Student: The target is the bacterial UPF0234 protein Epro_0717: MADKFSFDIVSEVDMMEVENAVNQSQKELANRFDFKGSKASLELNKNDKKITLVADDDFKMKALKDILEGRFAKRGISLKSLDYKSQEKAFEGYIRQVAEIISGLPSEKAKELAKIIRDSKIKVQTQIDGAKVKVISPKKDDLQQVIAYLKQVSFSLPLQFTNYR

The starting minibinder is: GLSPREAEEAAFGARYASVFFEDYDLDELSEEEMAEIEELLAELFERRGISVEKMRRLVREYLRERQ

In silico complex, binder last:
């Protein structure tokens, strides 16, 4: 042992679970009486990590998001990973809205996370490594304090603590 | 009488309770299963400004009516 302990902070989303949640959302949409006759839809592009929602109006768009978010939550996918973009006009008075699925810590979020940890005054080292933040300390107790601290703060993305060494 | 806000919250709660419990035998729900479902529901309700306490009350009401 190199006399140091570490763990990684990640924000990962399982795209297979996302696909399952979108499939279940599509099935629910097809059976909803309040959408009978509507051209509303949900479509996942796995490669782009985007869900395109199309709905008749703002009221129906809210209901469509309710469907999607319910199926996400039921499968344990954090709703913080959904980043809804601006609504756009679509065909025939319909509206379209894209939700991006954030998986991995974007550079700005990783820097924000490192600052939050630094502001805790817990004596640890942080390293930003691609889409993750590594936390390093000669004491396991310090690492546990960082985890407890981060579970109490409000962060804009879901966090997982992995790769304990 | 429920206020319009309270009626909306109740409808929201019933809708999601029906989705989350659709795969369960409600007569044989364990405390552990209830806790897991409530944990999953918490983020949904939080995004709508519904407290965890109110979420639990709405879910219990749904189950009571089902029995």

Tutor: All structures and changes in binding here are computed predictions, with no measurement to confirm them.

Student: What consequence does Glu43Thr in the binder have for binding?

Tutor: Predicted binding is about unchanged. Glu43, in the second helix, hydrogen-bonds to target Ser78 and the backbone of Leu79 and Lys80, whereas the shorter threonine only grazes Ala73. Meanwhile binder Arg15 trades its salt bridge with target Asp66 for one with Glu28, which may partly compensate. The parent sequence stays.

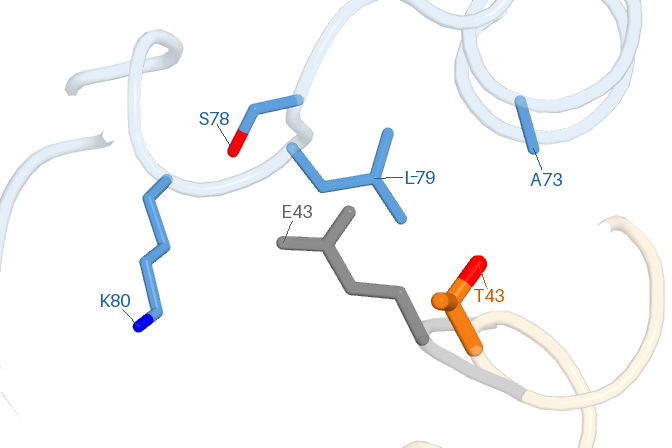
Glu43Thr near target Ala73, Ser78, Leu79 and Lys80, with the old side chain gray, the new one orange and target residues blue. Here and below, any dashes link polar atoms that lie close in one sampled model; some don't hold up in repeat predictions, and the text doesn't count them.

Student: Should Phe20His with Leu44His be considered a gain-of-binding mutant?

Tutor: No, it is predicted to lose a great deal, and its placement becomes uncertain. Phe20, in the first helix, rests on target Ala73 and Lys74, while Leu44, in the second, covers Glu69, Gly70, Ala73 and Leu79. Polar histidines probably suit these largely nonpolar contacts poorly, though neither mutation can be singled out.

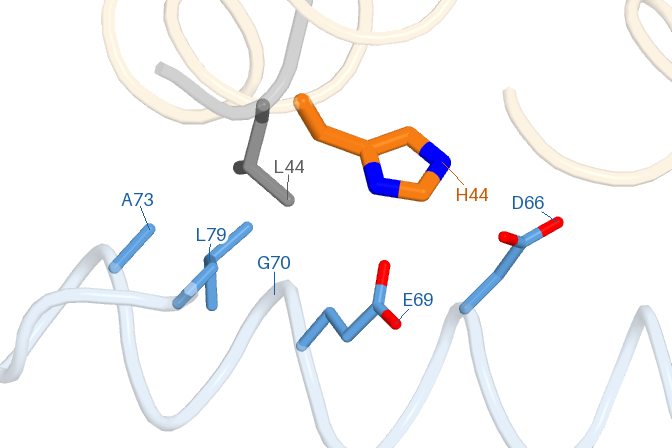
Leu44His beside target Asp66, Glu69, Gly70, Ala73 and Leu79.

Student: Does Arg48Gly bring about stronger binding than the parent sequence has?

Tutor: No, modelled binding weakens sharply, with no reliable arrangement of the complex. Arg48, in the second helix, forms a salt bridge with target Asp66. Losing it apparently outweighs any relief from repulsion by nearby target Lys62.

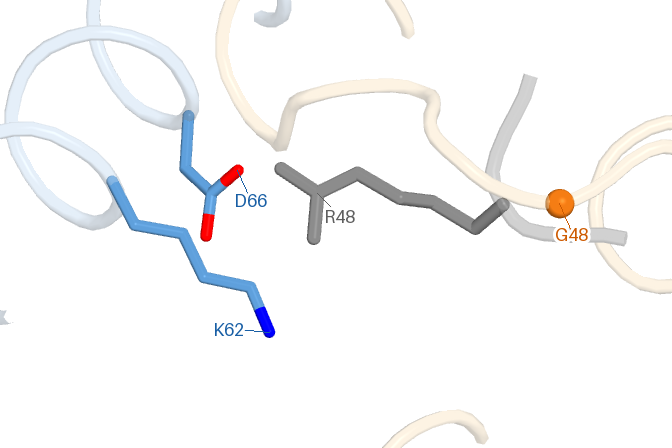
Arg48Gly laid onto the parent's pose, with target Lys62 and Asp66.

Student: Does Leu44Ile weaken or strengthen the association?

Tutor: It is predicted to weaken it, leaving the docking uncertain. Isoleucine is just as greasy but branches closer to the backbone, so leucine's fit over target Gly70 and Ala73 seems to depend on shape.

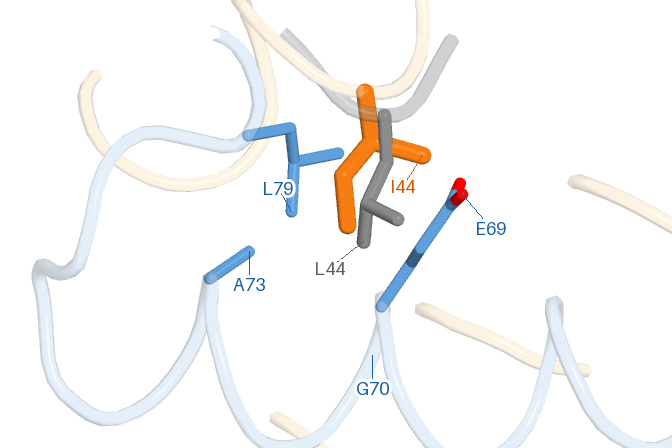
Leu44Ile facing target Glu69, Gly70, Ala73 and Leu79.

Student: Would you label Leu44Ala as gain, loss or neutral?

Tutor: A predicted loss, again without a dependable placement. Alanine favors helices, but its lone methyl group probably cannot cover the target surface that leucine spans.

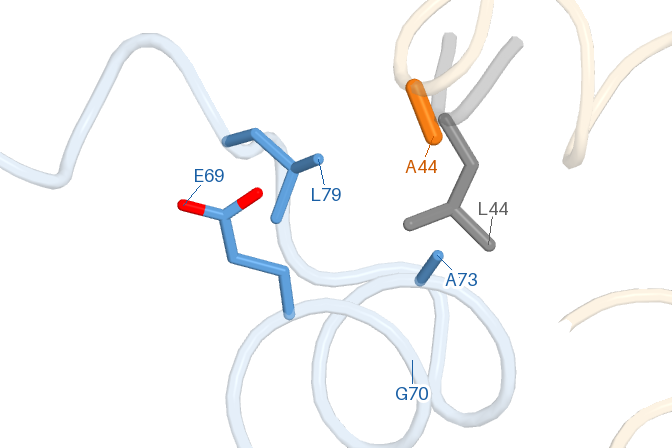
Leu44Ala facing target Glu69, Gly70, Ala73 and Leu79.

Student: Briefly, how does Tyr16Leu with Glu22Leu change binding?

Tutor: It severely erodes predicted binding, and the pose is unresolved. Both sit in the first helix, where Tyr16 lies against target Asp66 and Gly70 and hydrogen-bonds to the Asp66 backbone, while Glu22 pairs with Arg71 and Lys74. Leucine side chains offer neither hydrogen bonds nor charge, but this mutant cannot show which loss matters.

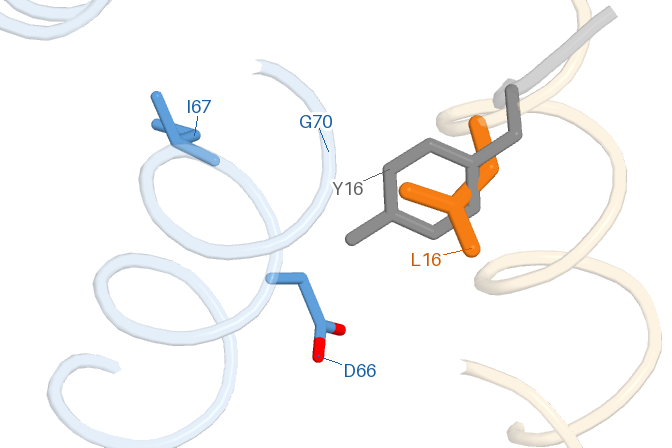
Tyr16Leu near target Asp66, Ile67 and Gly70.

Student: What consequence does Glu22Leu have alone?

Tutor: Binding is expected to become much weaker, with no trustworthy pose. Target Arg71 and Lys74 apparently need their acidic partner. This mutation could account for the double mutant's result, so the effect of Tyr16Leu remains unknown.

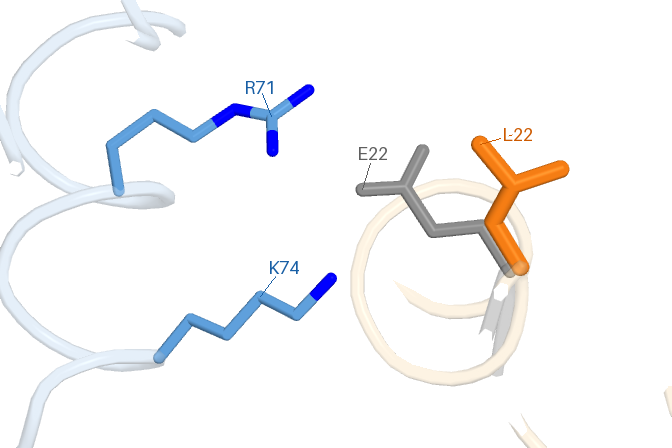
Glu22Leu beside target Arg71 and Lys74.

Student: Should Arg48Thr be considered a gain-of-binding mutant?

Tutor: No, the predicted loss is large and the placement uncertain. Like glycine, threonine lacks the reach and charge to pair with target Asp66, which points again to that salt bridge. The parent sequence is still the starting one.

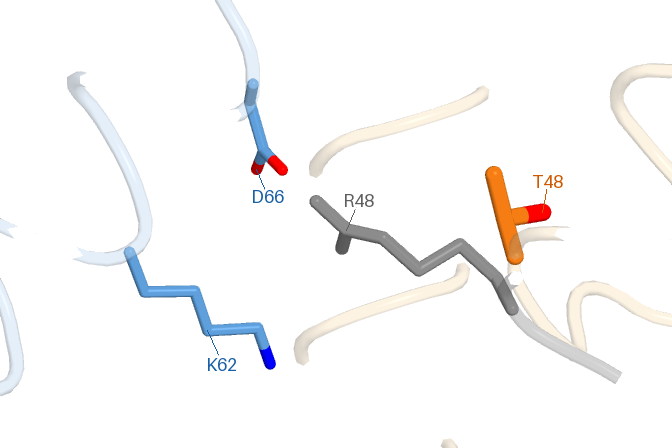
Arg48Thr laid onto the parent's pose, with target Lys62 and Asp66.

Student: Does Tyr16Gln bring about stronger binding than the parent sequence has?

Tutor: Yes, stronger binding is predicted. Glutamine keeps the hydrogen bond to the target's Asp66 backbone without the ring's packing, and binder Phe12 now settles against Asp66. Binder Glu8 and Arg15 lose their salt bridges to target Lys62 and Asp66, so those look dispensable. A slimmer polar side chain may seat the helix better, and Gln16 enters the parent sequence.

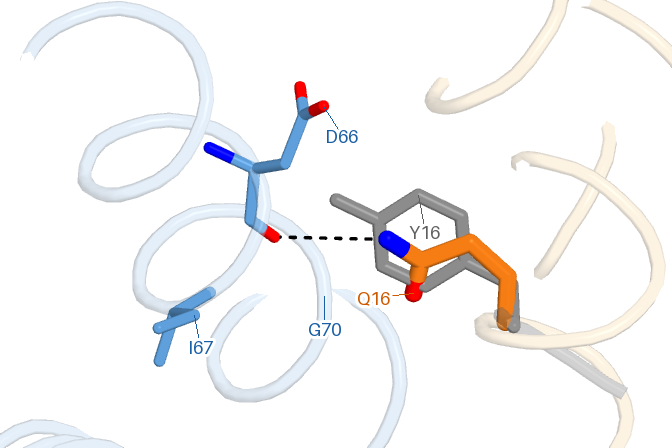
Tyr16Gln near target Asp66, Ile67 and Gly70.

Student: Does Leu58Met with Leu63Val weaken or strengthen the association?

Tutor: It strengthens the predicted association, and both mutations are carried forward. These third-helix positions make no lasting contact with the target before or after, so contacts do not explain the gain, and neither mutation can take the credit alone.

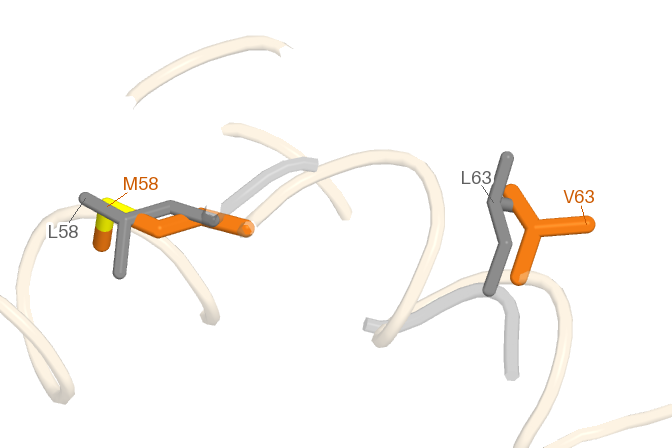
Leu58Met and Leu63Val, with no target residue close enough to draw.

Student: Is Leu29Ile a gain, a loss or neutral?

Tutor: Neutral, by prediction. Neither side chain in this binder loop steadily touches the target, and the parent sequence keeps leucine.

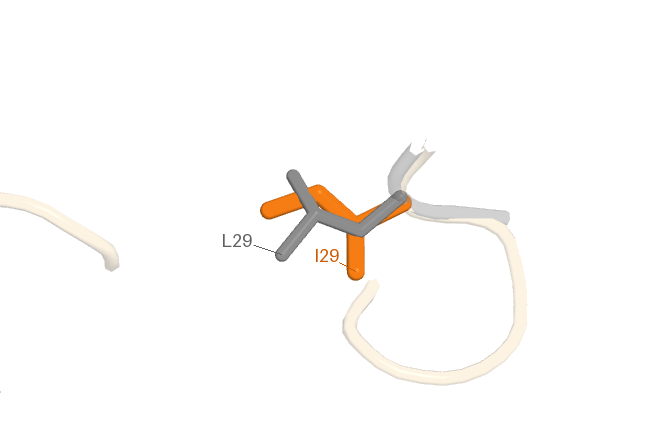
Leu29Ile, with no target residue close enough to draw.

Student: How does Phe12Tyr change binding?

Tutor: It erodes predicted binding. Either ring, projecting from the first helix, leans on target Asp66, so the contacts leave the loss unexplained. The added hydroxyl may shed water without finding a partner.

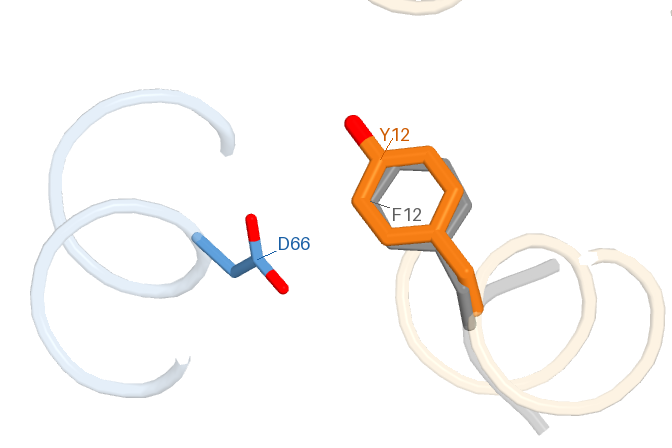
Phe12Tyr against target Asp66.

Student: What consequence does Gln16Asn with Leu44Ser have?

Tutor: Modelled binding becomes far weaker. Asparagine, one carbon shorter, loses the hydrogen bond to the target's Asp66 backbone and only brushes Gly70. Serine gives up leucine's broad packing for a faint touch on target Leu79. Both seem too short, though their shares of the loss cannot be separated.

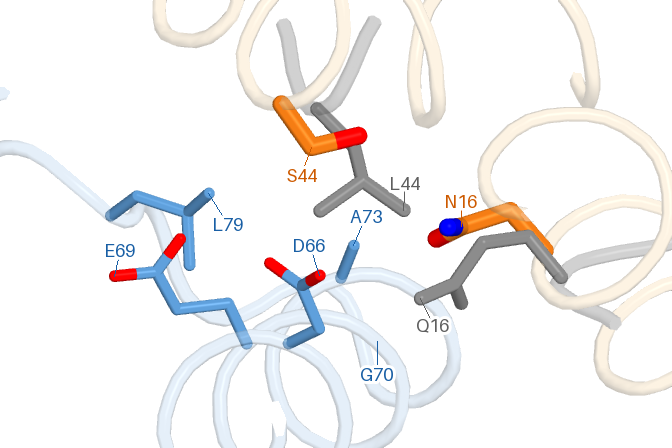
Leu44Ser and Gln16Asn with target Asp66, Glu69, Gly70, Ala73 and Leu79.

Student: Should Glu38Leu be considered a gain-of-binding mutant?

Tutor: No, it is predicted to be about neutral and is not kept. Although position 38 is in the second helix, neither residue there engages the target consistently.

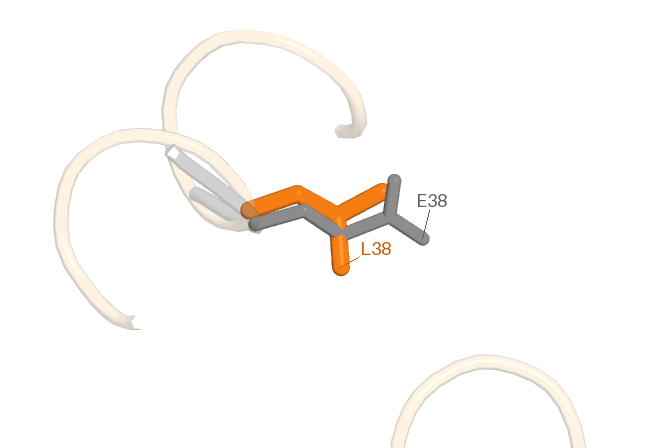
Glu38Leu, with no target residue close enough to draw.

Student: Does Leu44Tyr bring about stronger binding than the parent sequence has?

Tutor: No, predicted binding weakens greatly. Tyrosine covers the same target residues as leucine and adds hydrogen bonds to the backbone of Asp66 and Gly70, but binder Gln16 loses its own bond to Asp66. The larger ring may crowd out Gln16, fitting the idea that this spot needs leucine's size and shape.

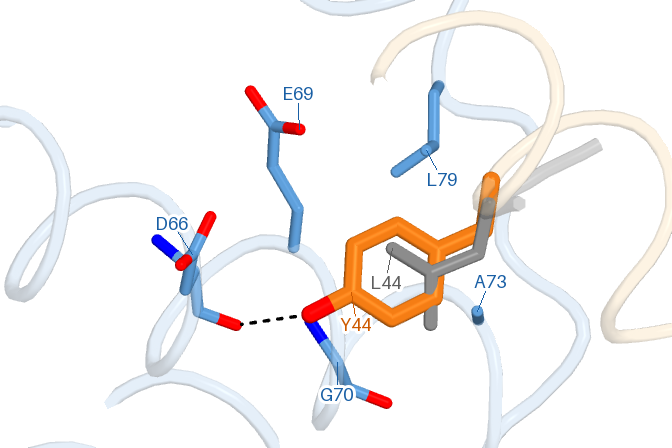
Leu44Tyr beside target Asp66, Glu69, Gly70, Ala73 and Leu79.

Student: Does Val19Ala weaken or strengthen the association?

Tutor: It is predicted to strengthen it. Valine, in the first helix, presses on target Arg71 and hydrogen-bonds to Lys74 through its backbone, whereas alanine only skims Glu28, Arg71 and Lys74. Binder Phe20 takes over the backbone bond but leaves target Ala73, and binder Glu22 loses its bridge to Lys74. The gain may come from alanine's small size and helix preference, and Ala19 joins the parent sequence.

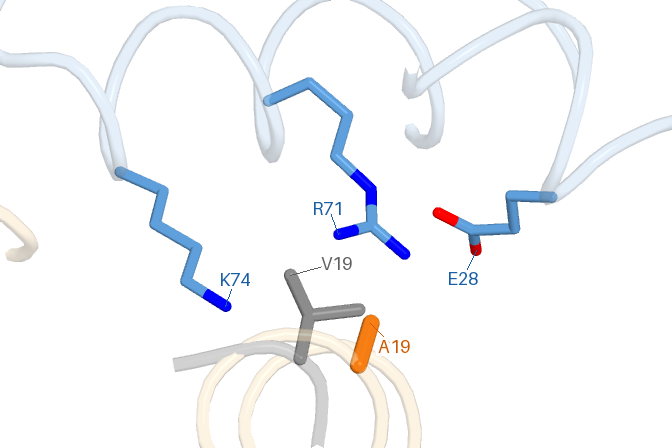
Val19Ala near target Glu28, Arg71 and Lys74.

Student: Would you label Asp23Ser as gain, loss or neutral?

Tutor: A predicted loss. Asp23, in the loop after the first helix, provides the remaining salt bridge to target Lys74. Serine replaces it with a hydrogen bond, probably a poorer match for a charged lysine.

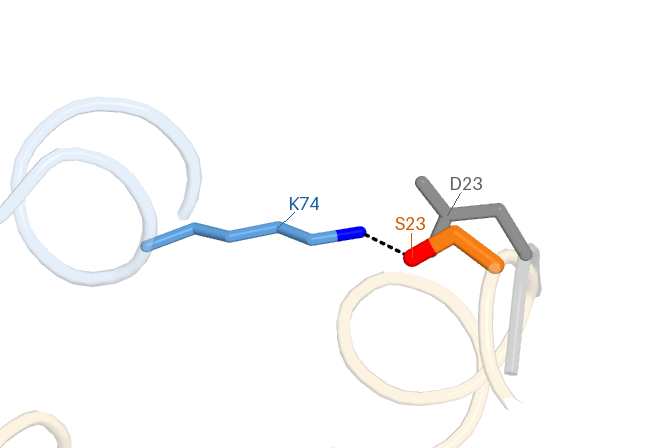
Asp23Ser beside target Lys74.

Student: How does Leu40Phe change binding?

Tutor: It erodes predicted binding heavily. Leucine, in the second helix, lightly touches target Ala73, Lys74 and Gly76, while phenylalanine sits against Gly76. Binder Ala19, Glu22 and Glu43 even gain polar contacts, so the contacts do not explain the loss, though the ring may be too bulky here.

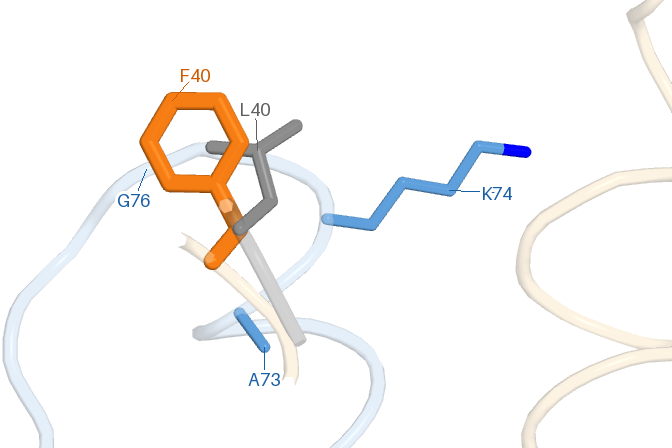
Leu40Phe near target Ala73, Lys74 and Gly76.

Student: Which design comes out best overall?

Tutor: The one carrying Tyr16Gln, Val19Ala, Leu58Met and Leu63Val, which has a confidently modelled interface and is predicted to bind far better than the start: GLSPREAEEAAFGARQASAFFEDYDLDELSEEEMAEIEELLAELFERRGISVEKMRRMVREYVRERQ

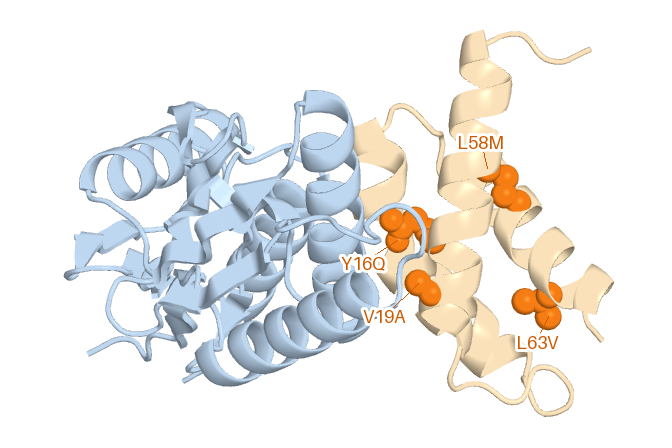
The final complex, with the target pale blue, the binder pale orange and side chains that differ from the start as orange spheres.

Student: What does this target want from a binder?

Tutor: The predictions favor a nonpolar center flanked by matched charges. Binder Leu44 covers target Glu69, Gly70, Ala73 and Leu79, and the smaller, larger and differently branched replacements all fare worse. On one side, binder Arg48 pairs with target Asp66 and Glu69, and Arg47 also bridges to Glu69. On the other, binder Glu22 and Asp23 pair with target Arg71 and Lys74, respectively.

Along the binder's first helix, they favor phenylalanine at 12, glutamine at 16 to reach the target's Asp66 backbone, and a small alanine at 19, beside Phe20 resting on target Lys74. Binder Glu43 hydrogen-bonds to target Ser78 and Leu79 but tolerates threonine, and the Met58 and Val63 pair helps from outside the interface.

The predictions argue against removing the charge at binder positions 22, 23 or 48, adding a hydroxyl to the ring at 12, or placing an aromatic ring at 40 or 44, even when it brings extra hydrogen bonds.